Mutating a nanobody against the Gaiavirus minor tail protein

Target, the minor tail protein from Gaiavirus (possibly one domain of it): MRTRTLEVIAPITPDMEVDVLRWLNRESFEIMAEDRGLMVIDYIETELDPKTISRESRELMPDARWVEFKVVCKYQPEIEELLNQHLGRQDD

Starting nanobody, numbered sequentially along its chain: EVQLVESGGGLVEAGGSLRLSCVASGLTSSGYSMAWFRQVPGQEREFVSHISPGGDLIYYADSVKGRFTISRDNAKNAMYLQMNELKPDDTAVYYCAARRATLFIYKDEIFFDFWGQGTQVTVSS

Co-folded model of the target and the binder:
């Protein structure tokens, strides 16, 4: 078994929260991962320190909190070739 | 059909600078988030930087923050990576990538649909 962590960062303002969490939630990541032979084993939401976000981004959305979504997946090594084909990459 | 073509790679001494370009065709770049990834043979592709369609939502990997600057010119369907203070550890093939835009920052290759062929950057010590 190998592990892979998928990471997405999203700005969340109060008026966008429902819409953002409709797309970024454990169930949505599980669907995407299953299609690629990945099994989600952990799902972590972490609010980021605003200092880690560029000044330009903070000025664009000054009332946003920034959340990092970490999706820990496991997969069999045998599926690595299938993942490469799915992403359209040349095999090594 | 979509094509992404990187250029600007080369050999440079440690501490030097390079500017990478990625030119897109078959898509209108203003509808796409774009990113740079890099890969050392035998390792997984590593996220470098992400830029939103408008050029104002930008994110860097910790390993390049403060040294690399991503930018884009939607009129030219192009994205750039200015790499300063290069280190031997920056040696890799650099890939540009694109996906249909959202407000999100995607840090994993699995989220990107279109990829270039890569450009080699080699930093000598």
């Amino acid at each position: 078994m190998r592990t892979r962590t998928l990471e997405v960062i999203a700005p969340i303002t109060p008026d966008m929260e429902v819409d953002v969490l409709r797309w970024l939630n454990r169930e949505s990541f599980e669907i995407m991962a299953e299609d690629r032979g990945l099994m989600v084993i952990d799902y972590i939401e972490t609010e980021l320190d605003p200092k880690t976000i560029s000044r330009e981004s903070r000025e664009l959305m000054p009332d946003a909190r920034w959340v990092e979504f970490k999706v820990v997946c496991k997969y069999q090594p045998e599926i690595e070739e299938l993942l490469n084909q799915h992403l359209g990459r040349q095999d090594d | 059909e979509v094509q992404l073509v990187e250029s600007g790679g080369g050999l440079v001494e440690a501490g030097g600078s390079l500017r990478l370009s990625c030119v897109a065709s078959g898509l209108t770049s203003s509808g796409y988030s774009m990113a740079w990834f890099r890969q050392v043979p035998g390792q997984e592709r590593e996220f470098v930087s992400h830029i939103s369609p408008g050029g104002d939502l930008i994110y860097y990997a910790d390993s390049v923050k403060g040294r690399f600057t991503i930018s884009r010119d939607n009129a030219k369907n192009a994205m750039y990576l200015q790499m300063n203070e290069l280190k031997p550890d920056d040696t890799a093939v650099y890939y540009c990538a694109a996906r249909r835009a959202t407000l999100f920052i995607y840090k994993d290759e699995i989220f990107f649909d279109f990829w270039g062929q890569g450009t080699q950057v080699t930093v000598s010590s």

All structures and outcomes here are computed rather than measured, with each mutation's effect inferred from a predicted complex.

1. Problem: What does Y106K+I110F, in CDR3, do to the starting nanobody? Solution: It underperforms badly in silico and is discarded. Originally, the binder's Tyr106 lies against target Val8, and its Ile110 against target Leu6 and Arg36. The variant cannot be placed reliably on the target. Putting charged lysine beside a hydrophobic valine is a plausible cause, although the pair does not isolate it.

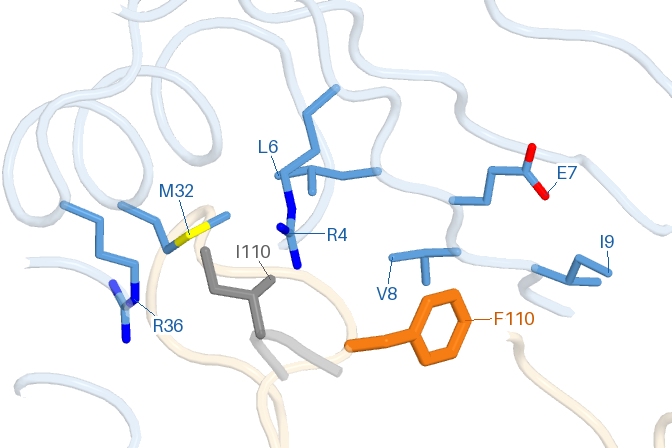
I110F, with the variant laid onto the earlier pose near target Leu6, Met32 and Arg36; the old side chain is gray, the new one orange and target residues blue. The close-ups each come from a single predicted structure, whose polar contacts are dashed; only those that persist from model to model count as bonds in the text.

2. Problem: How does G55I+I110L, in CDR2 and CDR3 respectively, compare with the start? Solution: The predicted effect is positive, making this the best design so far. Binder Gly55 had no stable contact, whereas isoleucine reaches target Met61, which binder Leu57 now also meets. Leu110 trades target Leu6 and Arg36 for Arg4, Leu83 and Leu87, and binder Asp56 leaves target Leu60. New hydrophobic packing at either site could explain the gain.

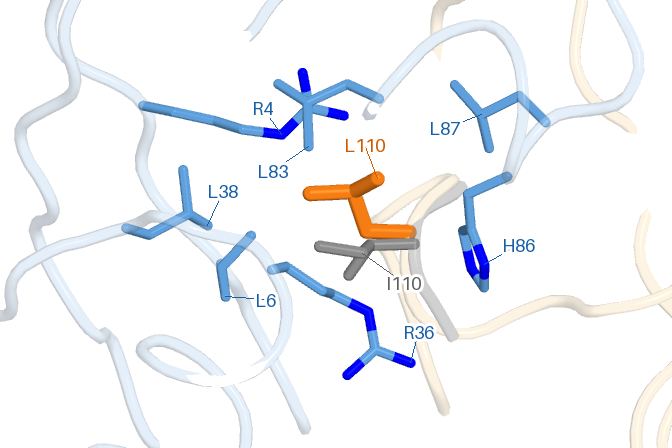
I110L, with target Arg4, Leu6, Arg36, Leu83 and Leu87.

3. Problem: What follows from F112I alone, in CDR3? Solution: The variant is predicted to bind worse and is dropped. Binder Phe112 had no lasting contact, and isoleucine only grazes target His86. Elsewhere, binder Phe104 loses target Val8 and binder Trp115 loses target Leu87, despite a new salt bridge from binder Glu44 to target Arg4. The aromatic ring may help hold the loop in shape.

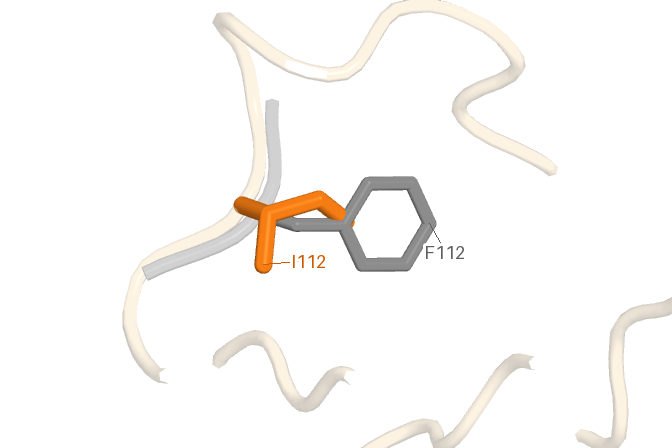
F112I, with no target residue close enough to draw.

4. Problem: How does the CDR3 pair F111V+D113H fare? Solution: Its predicted effect is strongly negative, so it is not kept. Binder Phe111 sits among target Leu6, Val8, Phe29 and Met32, while binder Asp113 has no consistent partner. The variant yields no dependable pose. Valine is probably too small for that hydrophobic patch, though the histidine may contribute.

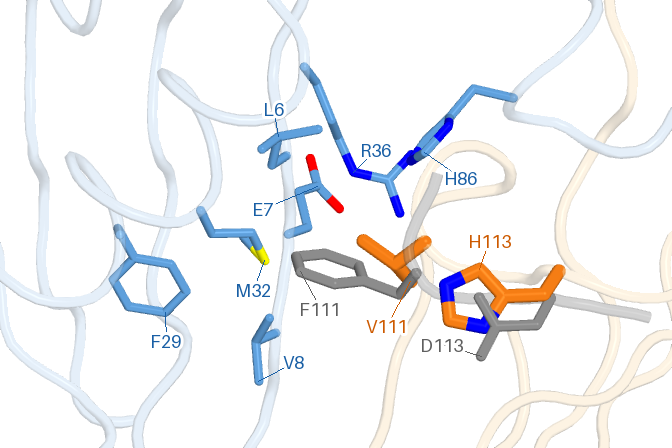
F111V+D113H, with target Leu6, Val8, Phe29, Met32 and His86.

5. Problem: What happens with F104L+F112Y, both in CDR3? Solution: Predicted binding is about the same, and the best design so far stands. Binder Phe104 touches target Val8, Ala10, Val20, Trp23 and Leu24; the smaller leucine gives up Val20 and Trp23. Binder Tyr112 gains a backbone hydrogen bond with target His86, while binder Phe111 loses target Phe29. Either leucine is adequate here or the tyrosine offsets its cost.

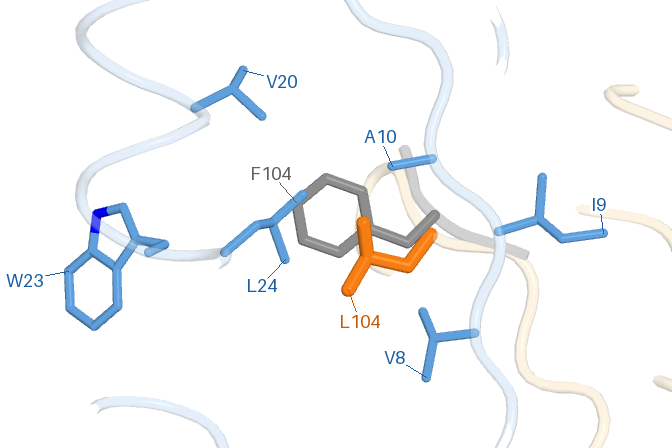
F104L, with target Val8, Ala10, Val20, Trp23 and Leu24.

6. Problem: What is the effect of D108H+E109V, at adjacent CDR3 positions? Solution: The design is predicted to bind far worse and is set aside. Binder Asp108 and Glu109 both form salt bridges with target Arg4. Asp108 also rests on target Leu6, and Glu109 reaches target Arg89 and Leu87. No trustworthy pose emerges for the variant, perhaps because removing both acids leaves this loop with no charge partner for the arginines.

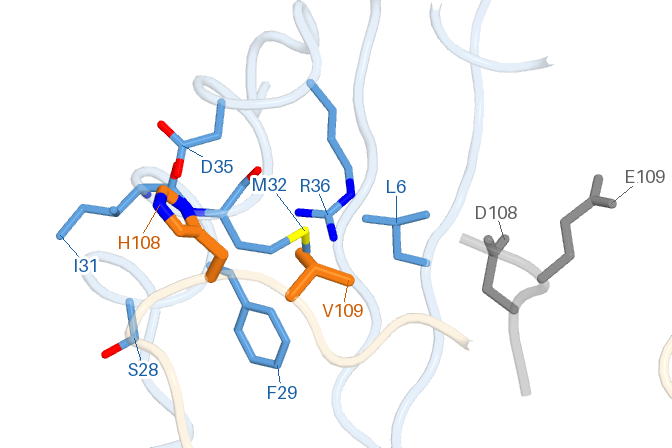
D108H+E109V, with the variant laid onto the earlier pose near target Leu6, Phe29, Met32 and Arg36.

7. Problem: Where does L110G+F112Y, in CDR3, leave the design? Solution: It underperforms by a wide margin in silico and goes no further. Binder Leu110 had leaned on target Arg4, Leu83 and Leu87, but the variant's position on the target is uncertain. Since F112Y was tolerated in step 5, suspicion falls on glycine, which removes a hydrophobic side chain and loosens the backbone.

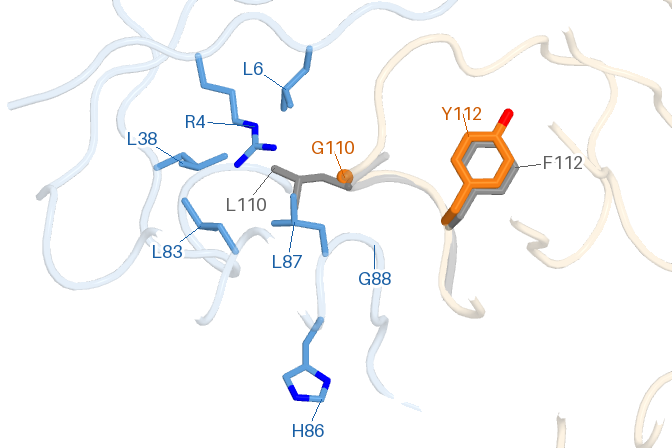
L110G+F112Y, with target Arg4, Leu83, His86 and Leu87.

8. Problem: What does L103F do on its own in CDR3? Solution: The prediction is essentially unchanged, so leucine stays. Both side chains only brush target Pro11 and Met16. The position appears to lie at the rim of the interface, where a larger ring finds little more to hold.

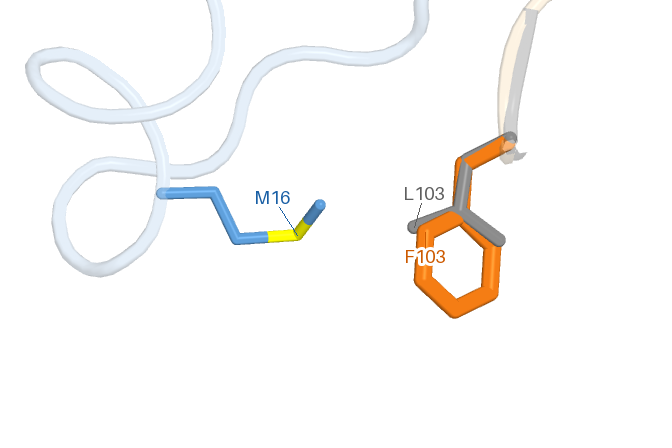
L103F, with target Met16.

9. Problem: How does E109D+L110F, in CDR3, compare with the best design so far? Solution: The two are about level in silico, and the pair is not adopted. Binder Asp109 keeps the salt bridge to target Arg4 and the contact with Leu87, but the shorter acid misses Arg89. Binder Phe110 leaves leucine's partners for target Leu6, Met32, Arg36 and Leu38, with a backbone hydrogen bond to Arg36. Phenylalanine can thus be accommodated at 110, which points toward Y106K as the problem in step 1.

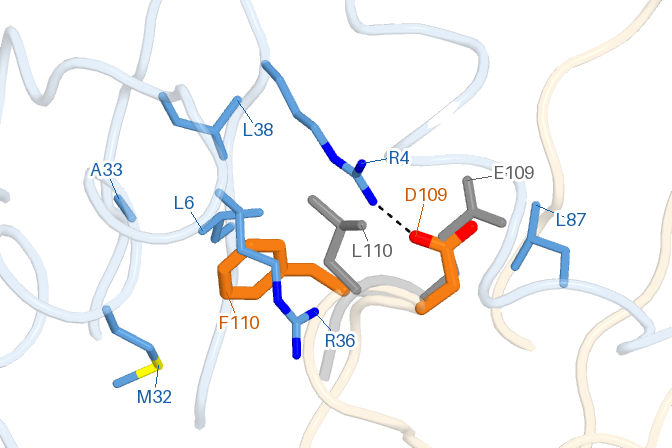
E109D+L110F, with target Arg4, Leu6, Met32, Arg36, Leu38 and Leu87.

10. Problem: What comes of the CDR3 mutations F104W+Y106T? Solution: The predicted effect is sharply negative, and both are discarded. Binder Phe104 and Tyr106 share target Val8, with Phe104 extending to the patch around target Trp23. The variant has no reliable placement. Tryptophan may fit that patch poorly, and threonine offers much less hydrophobic surface than tyrosine.

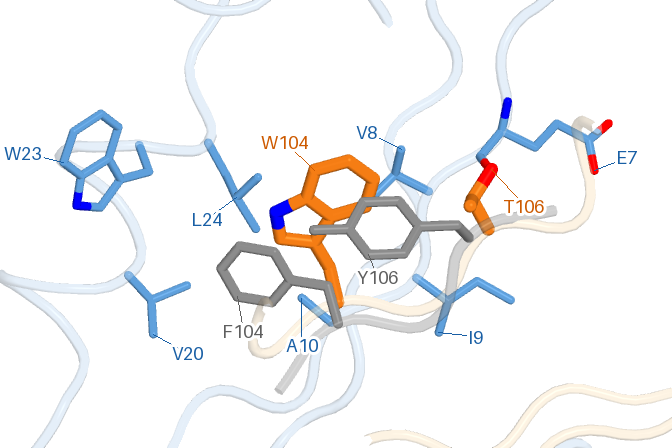
F104W+Y106T, with target Val8, Ala10, Val20, Trp23 and Leu24.

11. Problem: How does L103W+E109V, again in CDR3, perform? Solution: It underperforms in silico and is not carried forward. Binder Trp103 settles against target Met16, which leucine only skimmed. However, binder Val109 cannot form glutamate's salt bridges to target Arg4 and Arg89, and both it and binder Leu110 lose target Leu87. The missing charge likely outweighs the extra packing, consistent with aspartate being tolerated in step 9.

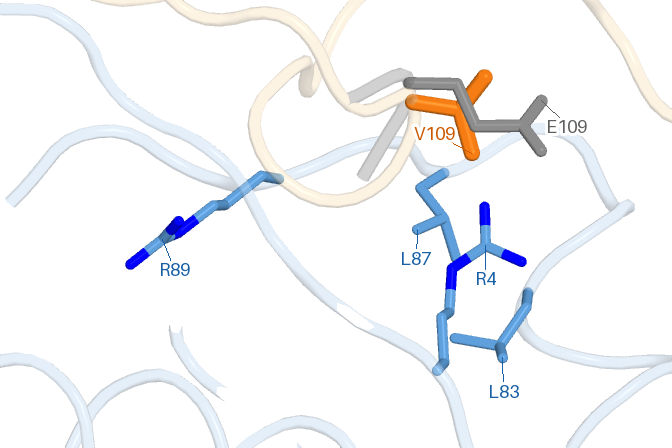
E109V, with target Arg4, Leu83, Leu87 and Arg89.

12. Problem: What results from F104W+D113E in CDR3? Solution: Binding is predicted to be worse, so the best design so far remains. Binder Trp104 retains target Val8, Ala10, Trp23 and Leu24 but loses Val20. Neither acid at binder position 113 engages the target consistently. A poorer fit of the bulkier ring is the likelier cause. The milder drop than in step 10 suggests that Y106T added to the damage there.

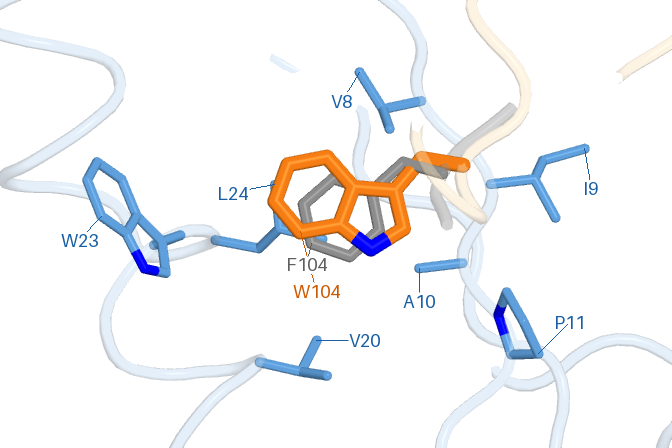
F104W, with target Val8, Ala10, Val20, Trp23 and Leu24.

13. Problem: What does I58V+F112Y, in CDR2 and CDR3 respectively, do? Solution: It outperforms the best design so far in silico and replaces it. Binder Val58 keeps isoleucine's backbone hydrogen bonds with target Ser54 and Ser57. Binder Tyr112, like the phenylalanine before it, has no stable partner this time, and binder Trp115 loses target Leu87. These contacts do not explain the gain, and neither mutation can take sole credit.

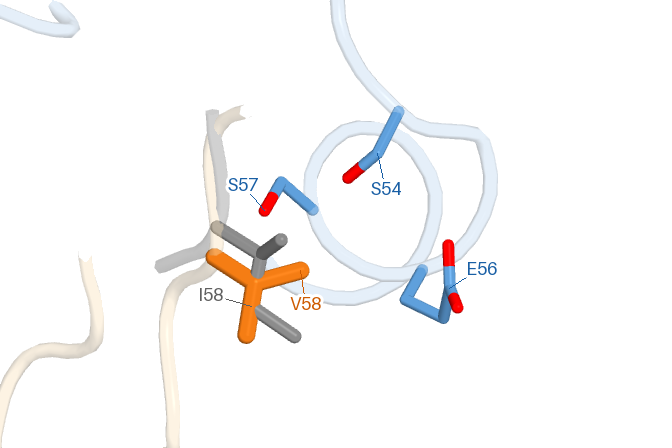
I58V, with target Ser54, Glu56 and Ser57.

14. Problem: What is the effect of A101G alone, in CDR3? Solution: The variant is predicted to bind better and becomes the best design so far. Neither alanine nor glycine makes a lasting target contact. Yet binder Leu57 gains target Leu60, binder Leu103 gains target Met61, and the binder's framework Trp115 regains target Leu87. Removing the methyl group may give the loop room or freedom to seat more closely.

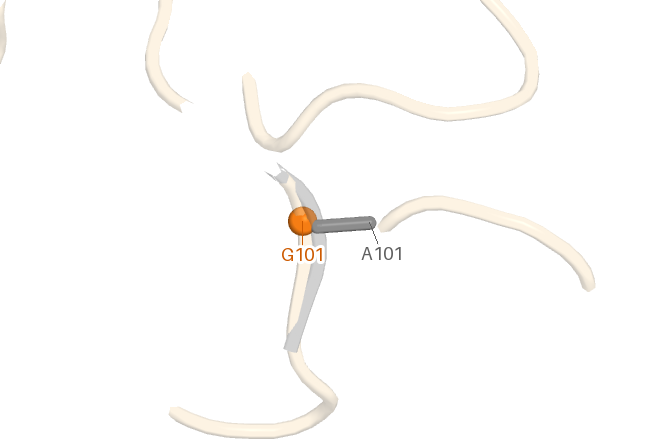
A101G, with no target residue near enough to draw.

15. Problem: How does the CDR3 pair F104I+L110N fare? Solution: It is predicted to bind much worse and is dropped. At this point binder Phe104 covers target Val8, Ala10, Val20 and Leu24. Binder Leu110 touches target Arg4, Arg36 and Leu83, with a backbone hydrogen bond to Arg36. The variant finds no convincing pose. Isoleucine, branched near the backbone, may not fill the ring's place, and polar asparagine may be a poor substitute for leucine's packing.

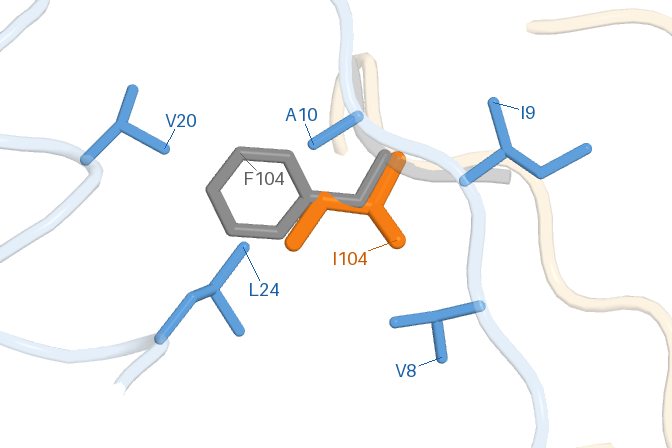
F104I, with target Val8, Ala10, Val20 and Leu24.

16. Problem: What happens with Y106L+F111S, both in CDR3? Solution: The predicted effect is heavily negative, and neither is kept. Binder Leu106 still meets target Val8, but small, polar Ser111 loses phenylalanine's hold on target Leu6, Val8, Phe29 and Met32. Binder Ile105 gains target Trp66, while binder Leu103 loses target Met61. Together with step 4, this suggests that Phe111 is a central anchor.

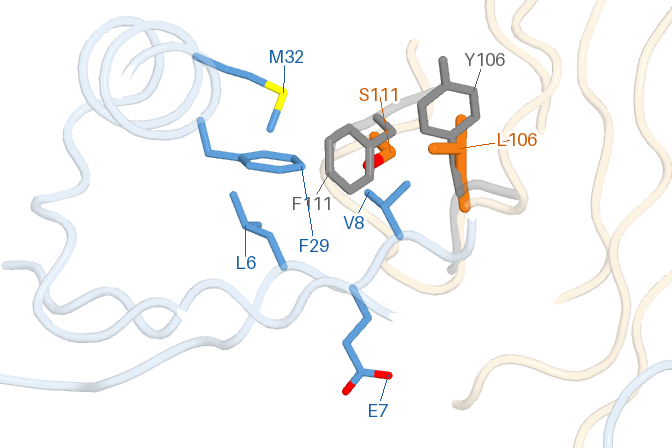
Y106L+F111S, with target Leu6, Val8, Phe29 and Met32.

17. Problem: How does P53A+D108N, in CDR2 and CDR3 respectively, compare? Solution: The pair outperforms the best design so far in silico and is kept. Binder position 53 has no steady contact before or after. Binder Asn108 stays on target Leu6 and exchanges aspartate's salt bridge with Arg4 for hydrogen bonds to the target backbone at Thr5 and Glu7. The binder's framework Glu44 now pairs with target Arg4, though it also lies near the like-charged target Glu80, and binder Leu110 loses Arg4. Asparagine's amide can both donate and accept hydrogen bonds, which may suit an exposed strand edge, but P53A could also contribute.

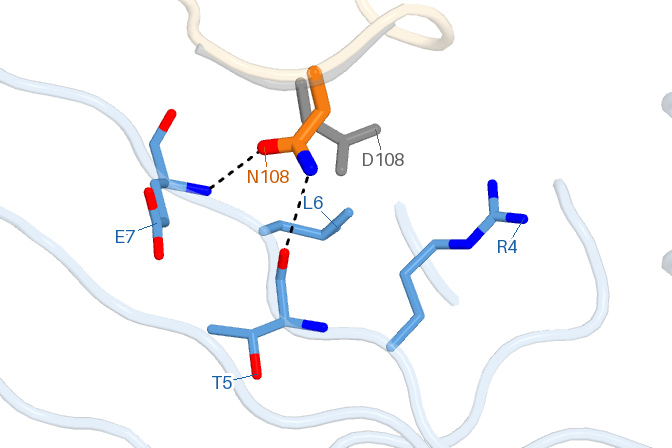
D108N, with target Arg4, Thr5, Leu6 and Glu7.

The overall best design carries P53A+G55I+I58V+A101G+D108N+I110L+F112Y. It has a confidently modelled interface and is predicted to bind far better than the start.

Final nanobody: EVQLVESGGGLVEAGGSLRLSCVASGLTSSGYSMAWFRQVPGQEREFVSHISAGIDLVYYADSVKGRFTISRDNAKNAMYLQMNELKPDDTAVYYCAARRGTLFIYKNELFYDFWGQGTQVTVSS

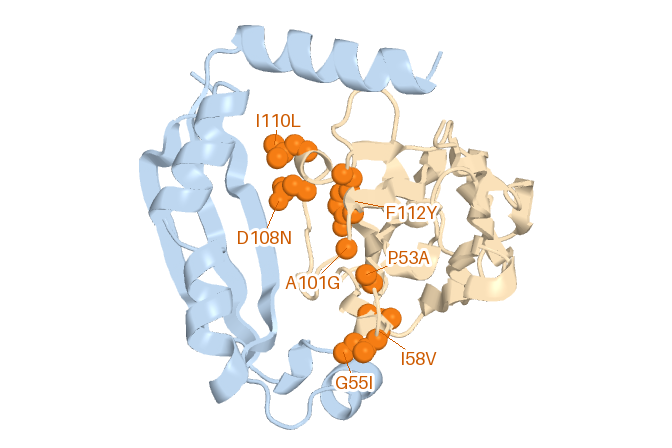
The whole final complex, with the target pale blue, the binder pale orange and side chains that differ from the start as orange spheres.

The predictions favor a CDR3 that runs along the target strand from Arg4 to Ala10. Binder Ile105 and Lys107 pair backbone to backbone with target Ile9 and Glu7, and Lys107 forms salt bridges with target Glu7 and Glu68, though neither position was varied. Phenylalanine suits binder position 111, on target Leu6, Val8 and Met32, and position 104, on the patch around target Val20, Trp23 and Leu24, where leucine may also serve. Binder Tyr106 covers target Val8, an acid at 109 meets target Arg4, and asparagine at 108 bonds to the target backbone.

Around this core, the best design places binder Ile55 and Leu57 on target Met61, with the Val58 backbone bonded to target Ser54 and Ser57. The predictions also favor glycine at binder position 101, an aromatic residue at 112 and a sizeable hydrophobic one at 110, although Leu110 has no steady contact in the final model. Judging mostly from paired mutations, they disfavor small residues at 111, tryptophan or isoleucine at 104, lysine or threonine at 106, glycine or asparagine at 110, and loss of the negative charge at 109.